# Reading a nanobody interface with an ArsR family regulator

The target is an ArsR family transcriptional regulator, or possibly one domain of it. The site is largely helical, with adjoining strands and loops, and mixes hydrophobic side chains with polar and charged ones.

Target sequence: MSYADELREHARIAILRMLEDAPRYTSNVSMMTDLLQTFGIGYTRDQVSGEVTWLKEQGLVTIEHMAGFLVVTATVRGVEVARGVVTYPGVQRPRPGA

Starting nanobody: QVQLQESGGGLVQPGGSLRLSCAASGFTLSDYFMSWVRQAPGEGREWVSVIFPKSGATYYVDSVKGRFTIARDNVKNTLYLLMDSLKSDDTAVYYCAKLDLNSVYGDNIYWGQGTQVTVSS

Co-folded model of the target and the binder:
Amino acid sequence: MSYADELREHARIAILRMLEDAPRYTSNVSMMTDLLQTFGIGYTRDQVSGEVTWLKEQGLVTIEHMAGFLVVTATVRGVEVARGVVTYPGVQRPRPGA
Amino acid sequence: QVQLQESGGGLVQPGGSLRLSCAASGFTLSDYFMSWVRQAPGEGREWVSVIFPKSGATYYVDSVKGRFTIARDNVKNTLYLLMDSLKSDDTAVYYCAKLDLNSVYGDNIYWGQGTQVTVSS
């Protein structure tokens, strides 16, 4: 697994964990891009949008376009992955202390 | 009205410690993602730490891991940043931020006025 693959998998779990804790399991790409910096992930909005799209294709989130913003909501399965109840290929398991 | 009031900044020597406080009013602090963000002179804002509302999970930018601790006191509705082993690179204005992650328009971040931290010998 490449470093880039590891970073994408880390970004994916970070996104899901943010959504799991958010009210109604919902956030937007702009806010999540800012917060990923505290996870050591310096992704652009376009890179975050790409990971959110991948998560949508896996059924882990839904996406709605509202006034130029990408609104992202975790599905039940996305929440289960965020909690570590199931493992999912392409998504990193949560690390202690992260 | 949402209000955030930072305090606890000051001048310290390298290796020193400070505790920043952010008194929150107009909302329940534990219902929201809360963050500390800093801005050094002539630089952009850097997201330093976040605490999650439900789980209370905490995360830190790499440059402060092991030295800074974000915490909250839900009885006093106050957010803290405990800073140890301070370095000159930590010199900045520190802001408390309330994050509304499910807002889709405009400014969904509420900021305090900031408190100055200066680390110099």

All structures and binding outcomes here come from computation, not measurement. Residues are numbered sequentially along each chain, not by an antibody scheme. Each candidate is made from, and compared with, the best design so far, called the parent.

## CDR2 and the helical face

P53A, in CDR2, sends computed binding up sharply. The proline rests against target D21, whereas alanine makes a backbone hydrogen bond to it. Proline has no backbone NH, so supplying a donor beside the aspartate probably explains the gain. This candidate becomes the parent.

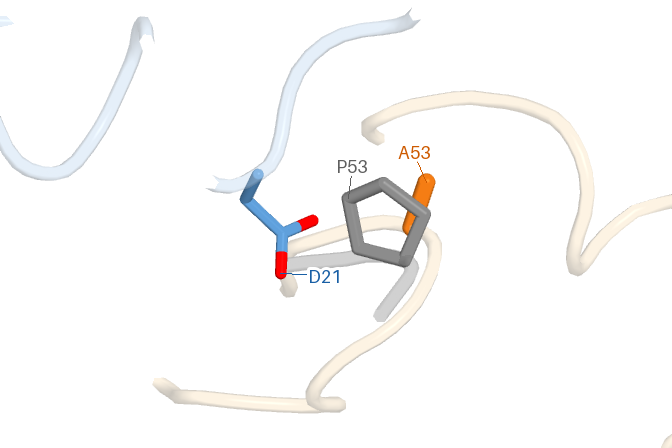
P53A beside target D21, with the old side chain gray, the new one orange and target residues blue. Dashes in these pictures mark polar contacts in a single prediction; the description keeps to bonds found in a majority of the models.

V50Y is strongly disfavored by the calculation. The parent's valine, also in CDR2, sits against target L35 and T38, and with tyrosine no reliable binding pose emerges. The ring is probably too bulky for a space that suits valine.

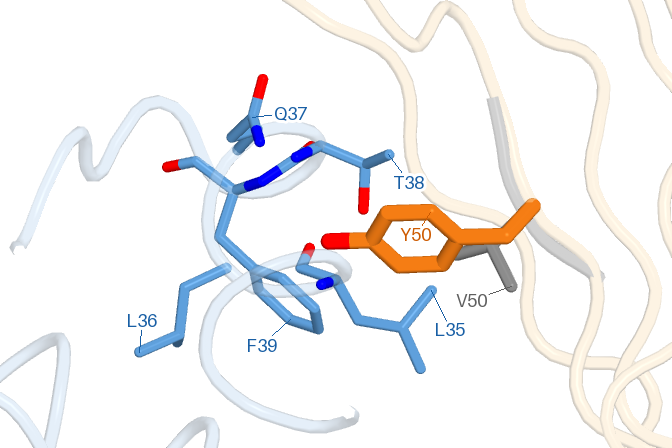
V50Y laid onto the parent's pose, near target L35, T38 and F39.

F52L+A53H+L99T is expected to reduce affinity greatly. In the parent, F52 contacts target R17, M18, D21 and F39, A53 bonds to target D21, and L99 in CDR3 covers target M31 and L35. The candidate cannot be placed with confidence. Lost hydrophobic coverage is a plausible cause, but this comparison cannot apportion blame.

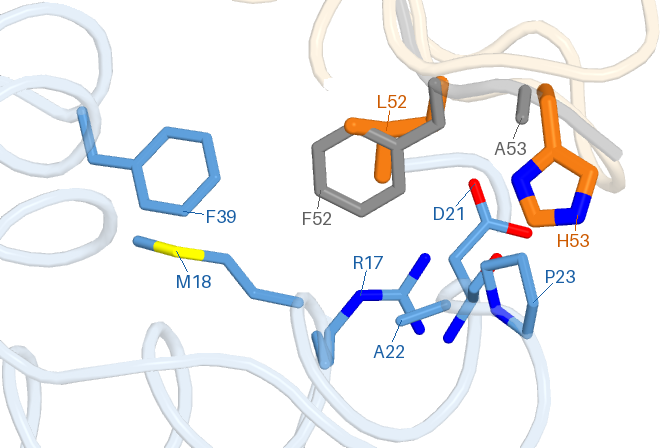
F52L and A53H near target R17, M18, D21 and F39.

## CDR3 and the target's loops and strands

With N102G+Y105S+N108S, all in CDR3, computed binding goes up. N102 hydrogen-bonds to the backbone of target P23 and leans on T26, while glycine instead bonds through its backbone to target R24. Position 105 grazes target F69 either way, and position 108 adds a faint contact with target N28 to one with M31. Binder L101 loses its backbone bond to target S27.

Smaller residues may let the loop settle more comfortably, though no single change can be credited. All three carry forward.

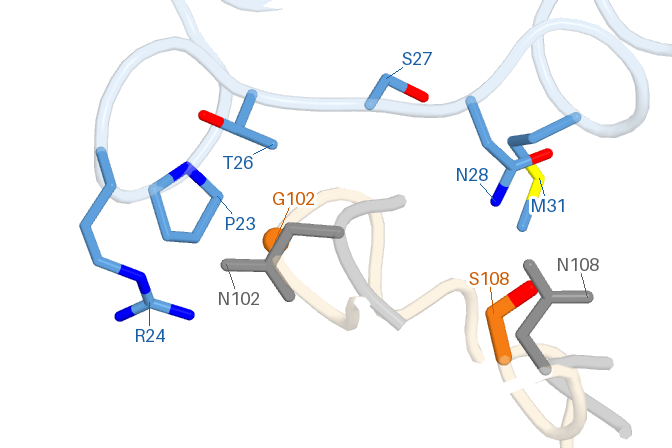
N102G and N108S with target P23, R24, T26, N28 and M31.

G102K brings computed binding down steeply. The glycine's backbone bonds to target R24, but the lysine candidate has no dependable pose. A long, positive side chain may be unwelcome near that arginine, or the loop may need a conformation that lysine adopts less readily than glycine or asparagine.

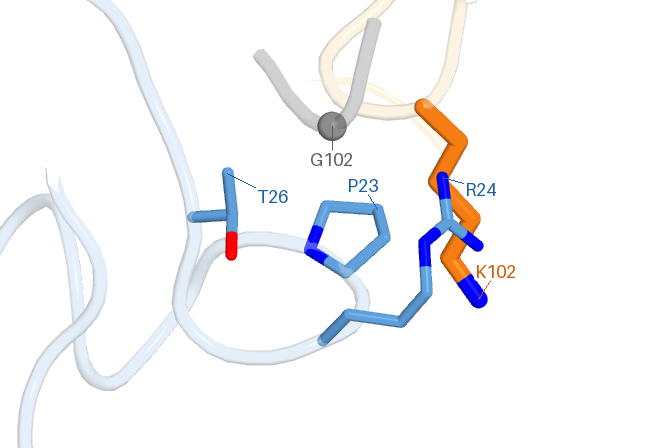
G102K laid onto the parent's pose, beside target P23, R24 and T26.

## CDR2 side chains against the helices

V50S is expected to weaken affinity considerably. Valine's contacts with target L35 and T38 give way to an uncertain complex. Serine is probably too small and polar to cover this patch. Together with the tyrosine result, that suggests a need for a compact hydrophobic residue.

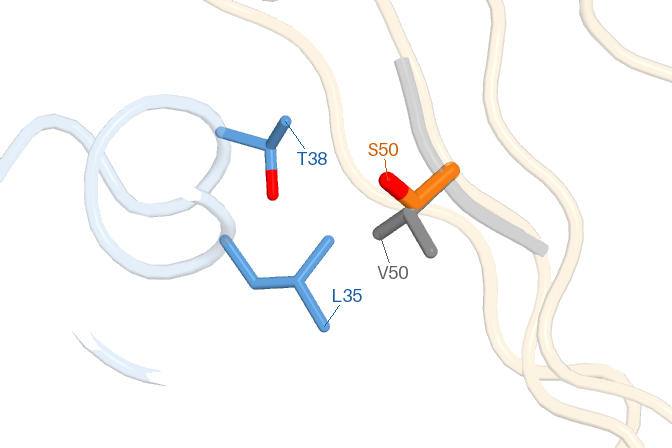
V50S laid onto the parent's pose, with target L35 and T38.

For F52M, computed binding goes down. Methionine keeps the ring's contacts with target M18, D21 and F39 but misses R17. Elsewhere, binder F33 gains target L35, and framework W47 loses target Q37. A flexible hydrophobic chain seems to be only a partial substitute for a broad, flat ring.

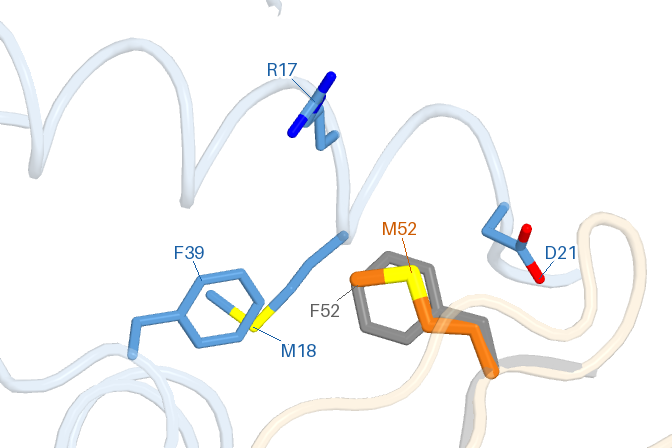
F52M among target R17, M18, D21 and F39.

F52L, now on its own, is heavily disfavored. Leucine retains only target D21, giving up R17, M18 and F39. Binder F33 and V61 pick up target L35 and T38 respectively, while binder W47 loses target Q37 and binder L101 loses target L35. The shorter, branched chain apparently spans this surface less well than methionine, so the parent keeps phenylalanine.

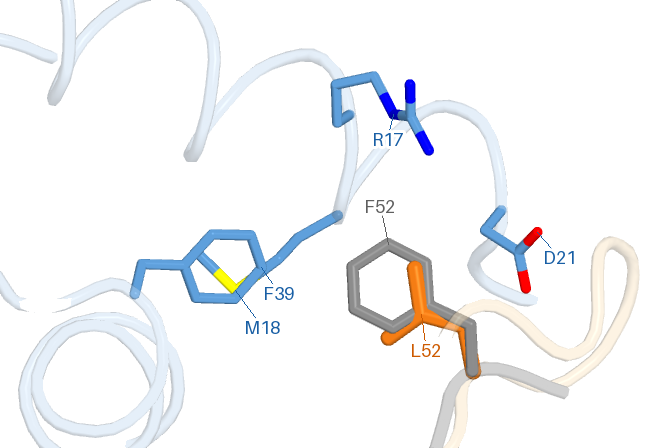
F52L among target R17, M18, D21 and F39.

## CDR3 over target M31 and L35

L101D causes a large drop in computed binding. The parent's leucine lies against target A22, S27, M31 and L35, and no convincing pose is found with aspartate. Burying a carboxylate on this mostly nonpolar surface would likely strip away its water with little compensation.

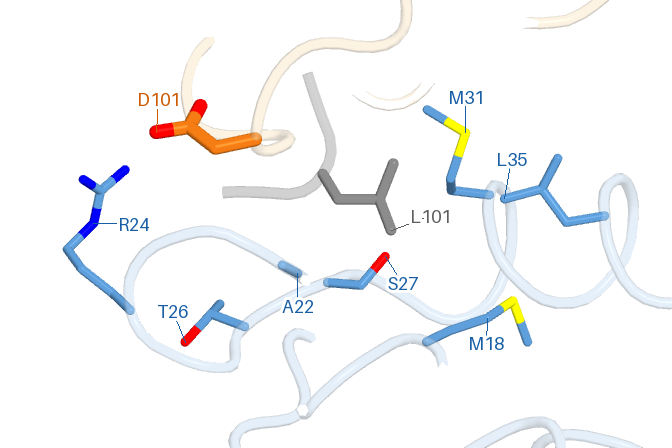
L101D laid onto the parent's pose, near target A22, S27, M31 and L35.

L99K is expected to cut affinity severely. L99 shares target M31 and L35 with binder L101, and the lysine candidate's placement is uncertain. Lysine has a hydrocarbon stem, but its charged tip probably fits poorly against these greasy side chains.

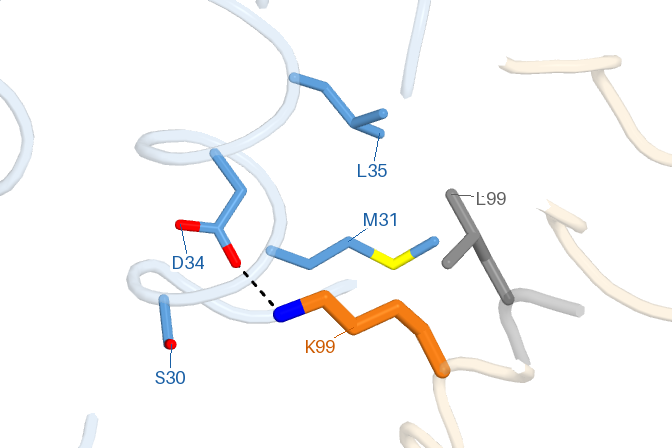
L99K with target S30, M31, D34 and L35.

## Hydrogen bonds along CDR2

S55Y+V104F+I109F is strongly disfavored. In the parent, S55 bonds to target D21 through both backbone and side chain. In CDR3, V104 brushes target M66, F69 and V71, and I109 contacts target M31. The candidate yields no trustworthy pose. Crowding by the new rings or loss of the serine hydroxyl could be responsible, but the effects cannot be separated.

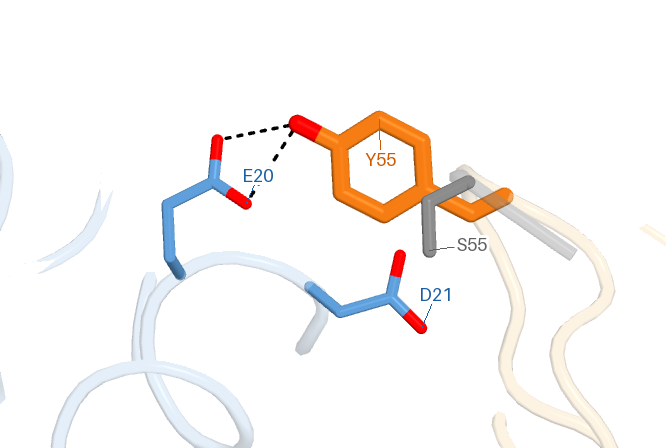
S55Y beside target E20 and D21.

With Y59L, computed binding falls a long way. Tyrosine hydrogen-bonds to target R17 while lying against T38 and F39, and the leucine candidate has no well-defined pose. Leucine lacks both the hydroxyl and the ring, suggesting that hydrophobicity alone is insufficient here.

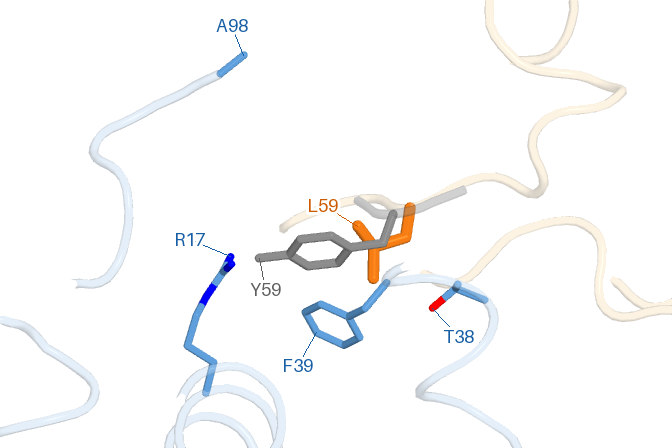
Y59L near target R17, T38, F39 and A98.

A53D+Y59E+S105N is expected to reduce affinity drastically. The parent's residues meet target D21 (from A53), R17, T38 and F39 (from Y59) and, lightly, F69 (from S105). No reliable complex is available for comparison. The new aspartate might repel target D21, and glutamate, although it could pair with target R17, cannot supply a ring's packing. Neither explanation is tested alone.

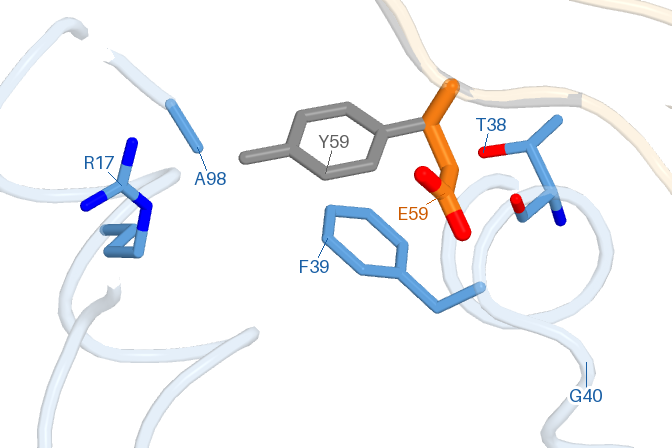
Y59E laid onto the parent's pose, with target R17, T38 and F39.

## Side-chain shape across the CDRs

L101M is expected to enhance affinity. Methionine keeps leucine's contacts with target A22, S27, M31 and L35, and its backbone now bonds to target S27 and to the backbone of N28. Binder S103 also gains a backbone bond to target N28, while binder G102 loses its bond to target R24.

The unbranched chain may preserve the hydrophobic cover while letting CDR3 align better with the target strand. This candidate becomes the parent.

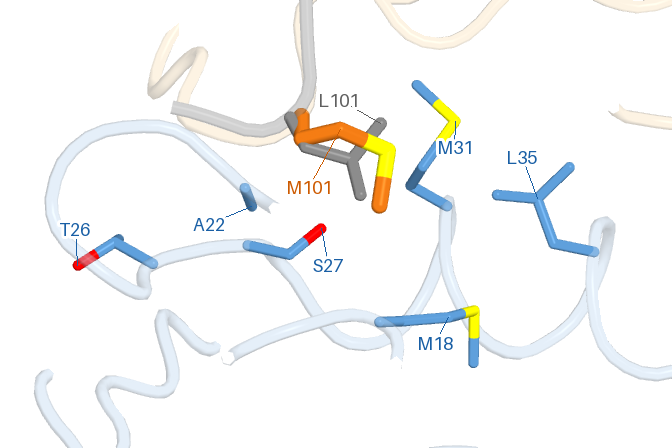
L101M with target A22, S27, M31 and L35.

Under D31A+F52H+V104N, computed binding drops sharply. Binder position 31, in CDR1, goes from no stable contact to grazing target P23. Histidine keeps only target F39 of phenylalanine's partners, and N104 holds target M66 but loses V71. Binder M101 gains a backbone bond to target N28, but binder W47 loses target D34 and Q37, and binder V50 loses target L35. The smaller, more polar ring is a reasonable suspect given the other position 52 results, though it is not isolated here.

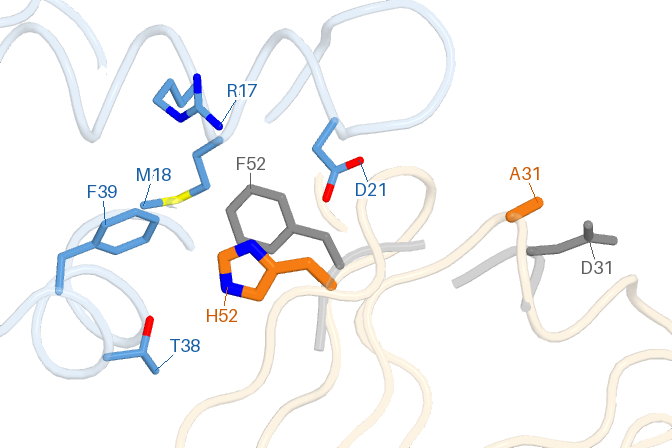
F52H and D31A, with target R17, M18, D21, T38 and F39.

L99F is markedly disfavored by the calculation. Phenylalanine touches target M31 and L35 just as leucine does, but binder F33, W47 and Y59 lose target A22, L35 and T38 respectively. The larger ring may prop the surfaces apart, so keeping local contacts does not guarantee the same overall fit.

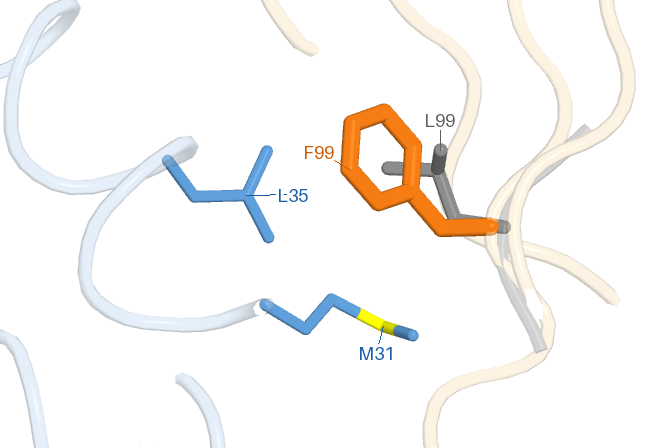
L99F against target M31 and L35.

S105G leaves computed binding about the same. Either residue only skims target F69, and neighboring binder V104 trades target M66 for F69. The serine side chain seems to contribute little, and the parent is retained.

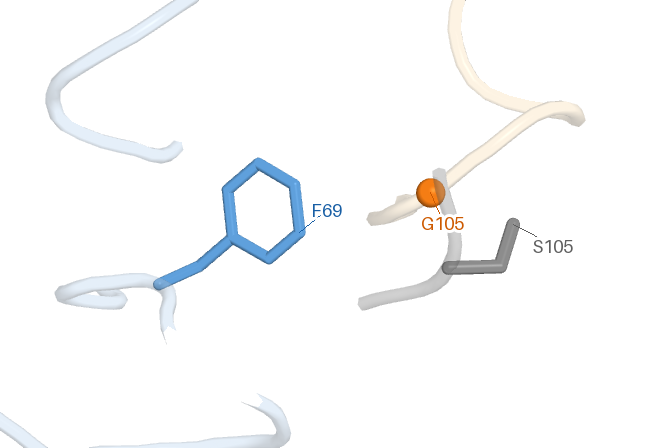
S105G beside target F69.

## The whole interface

The best design carries P53A+L101M+N102G+Y105S+N108S. Its computed binding is far above that of the starting nanobody, and its interface is predicted with confidence.

Final sequence: QVQLQESGGGLVQPGGSLRLSCAASGFTLSDYFMSWVRQAPGEGREWVSVIFAKSGATYYVDSVKGRFTIARDNVKNTLYLLMDSLKSDDTAVYYCAKLDMGSVSGDSIYWGQGTQVTVSS

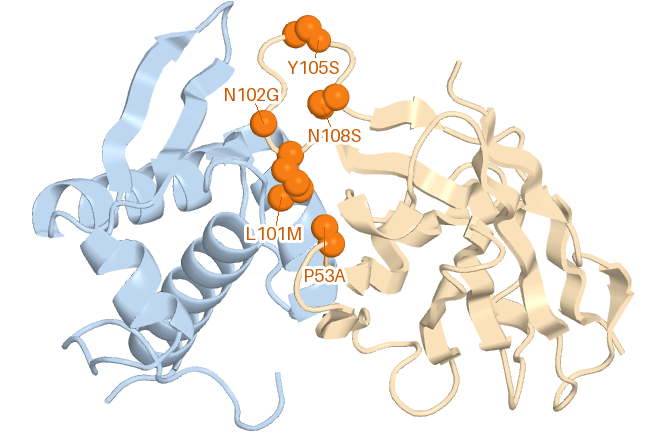
The final complex, with the target pale blue, the binder pale orange and side chains that differ from the start as orange spheres.

On the target's helical face, the predictions favor closely fitted hydrophobic residues. The binder does best with compact valine at 50, a nonpolar aromatic ring at 52, leucine at 99 and flexible methionine at 101. Binder F33 and W47 add packing, although neither is varied here.

Around that core, the calculation favors tyrosine at binder position 59, reaching target R17, and alanine at 53, whose backbone joins binder K54 and S55 in bonding to target D21. Small residues at binder positions 102, 105 and 108 are favored as a group, with serine and glycine about equal at 105.

The predictions argue against proline at 53, lysine at 99 or 102, aspartate at 101, and aliphatic replacements for the rings at 52 and 59. They also disfavor serine at 50 and aromatic bulk at 50 or 99, where a nonpolar side chain of moderate size appears to fit best.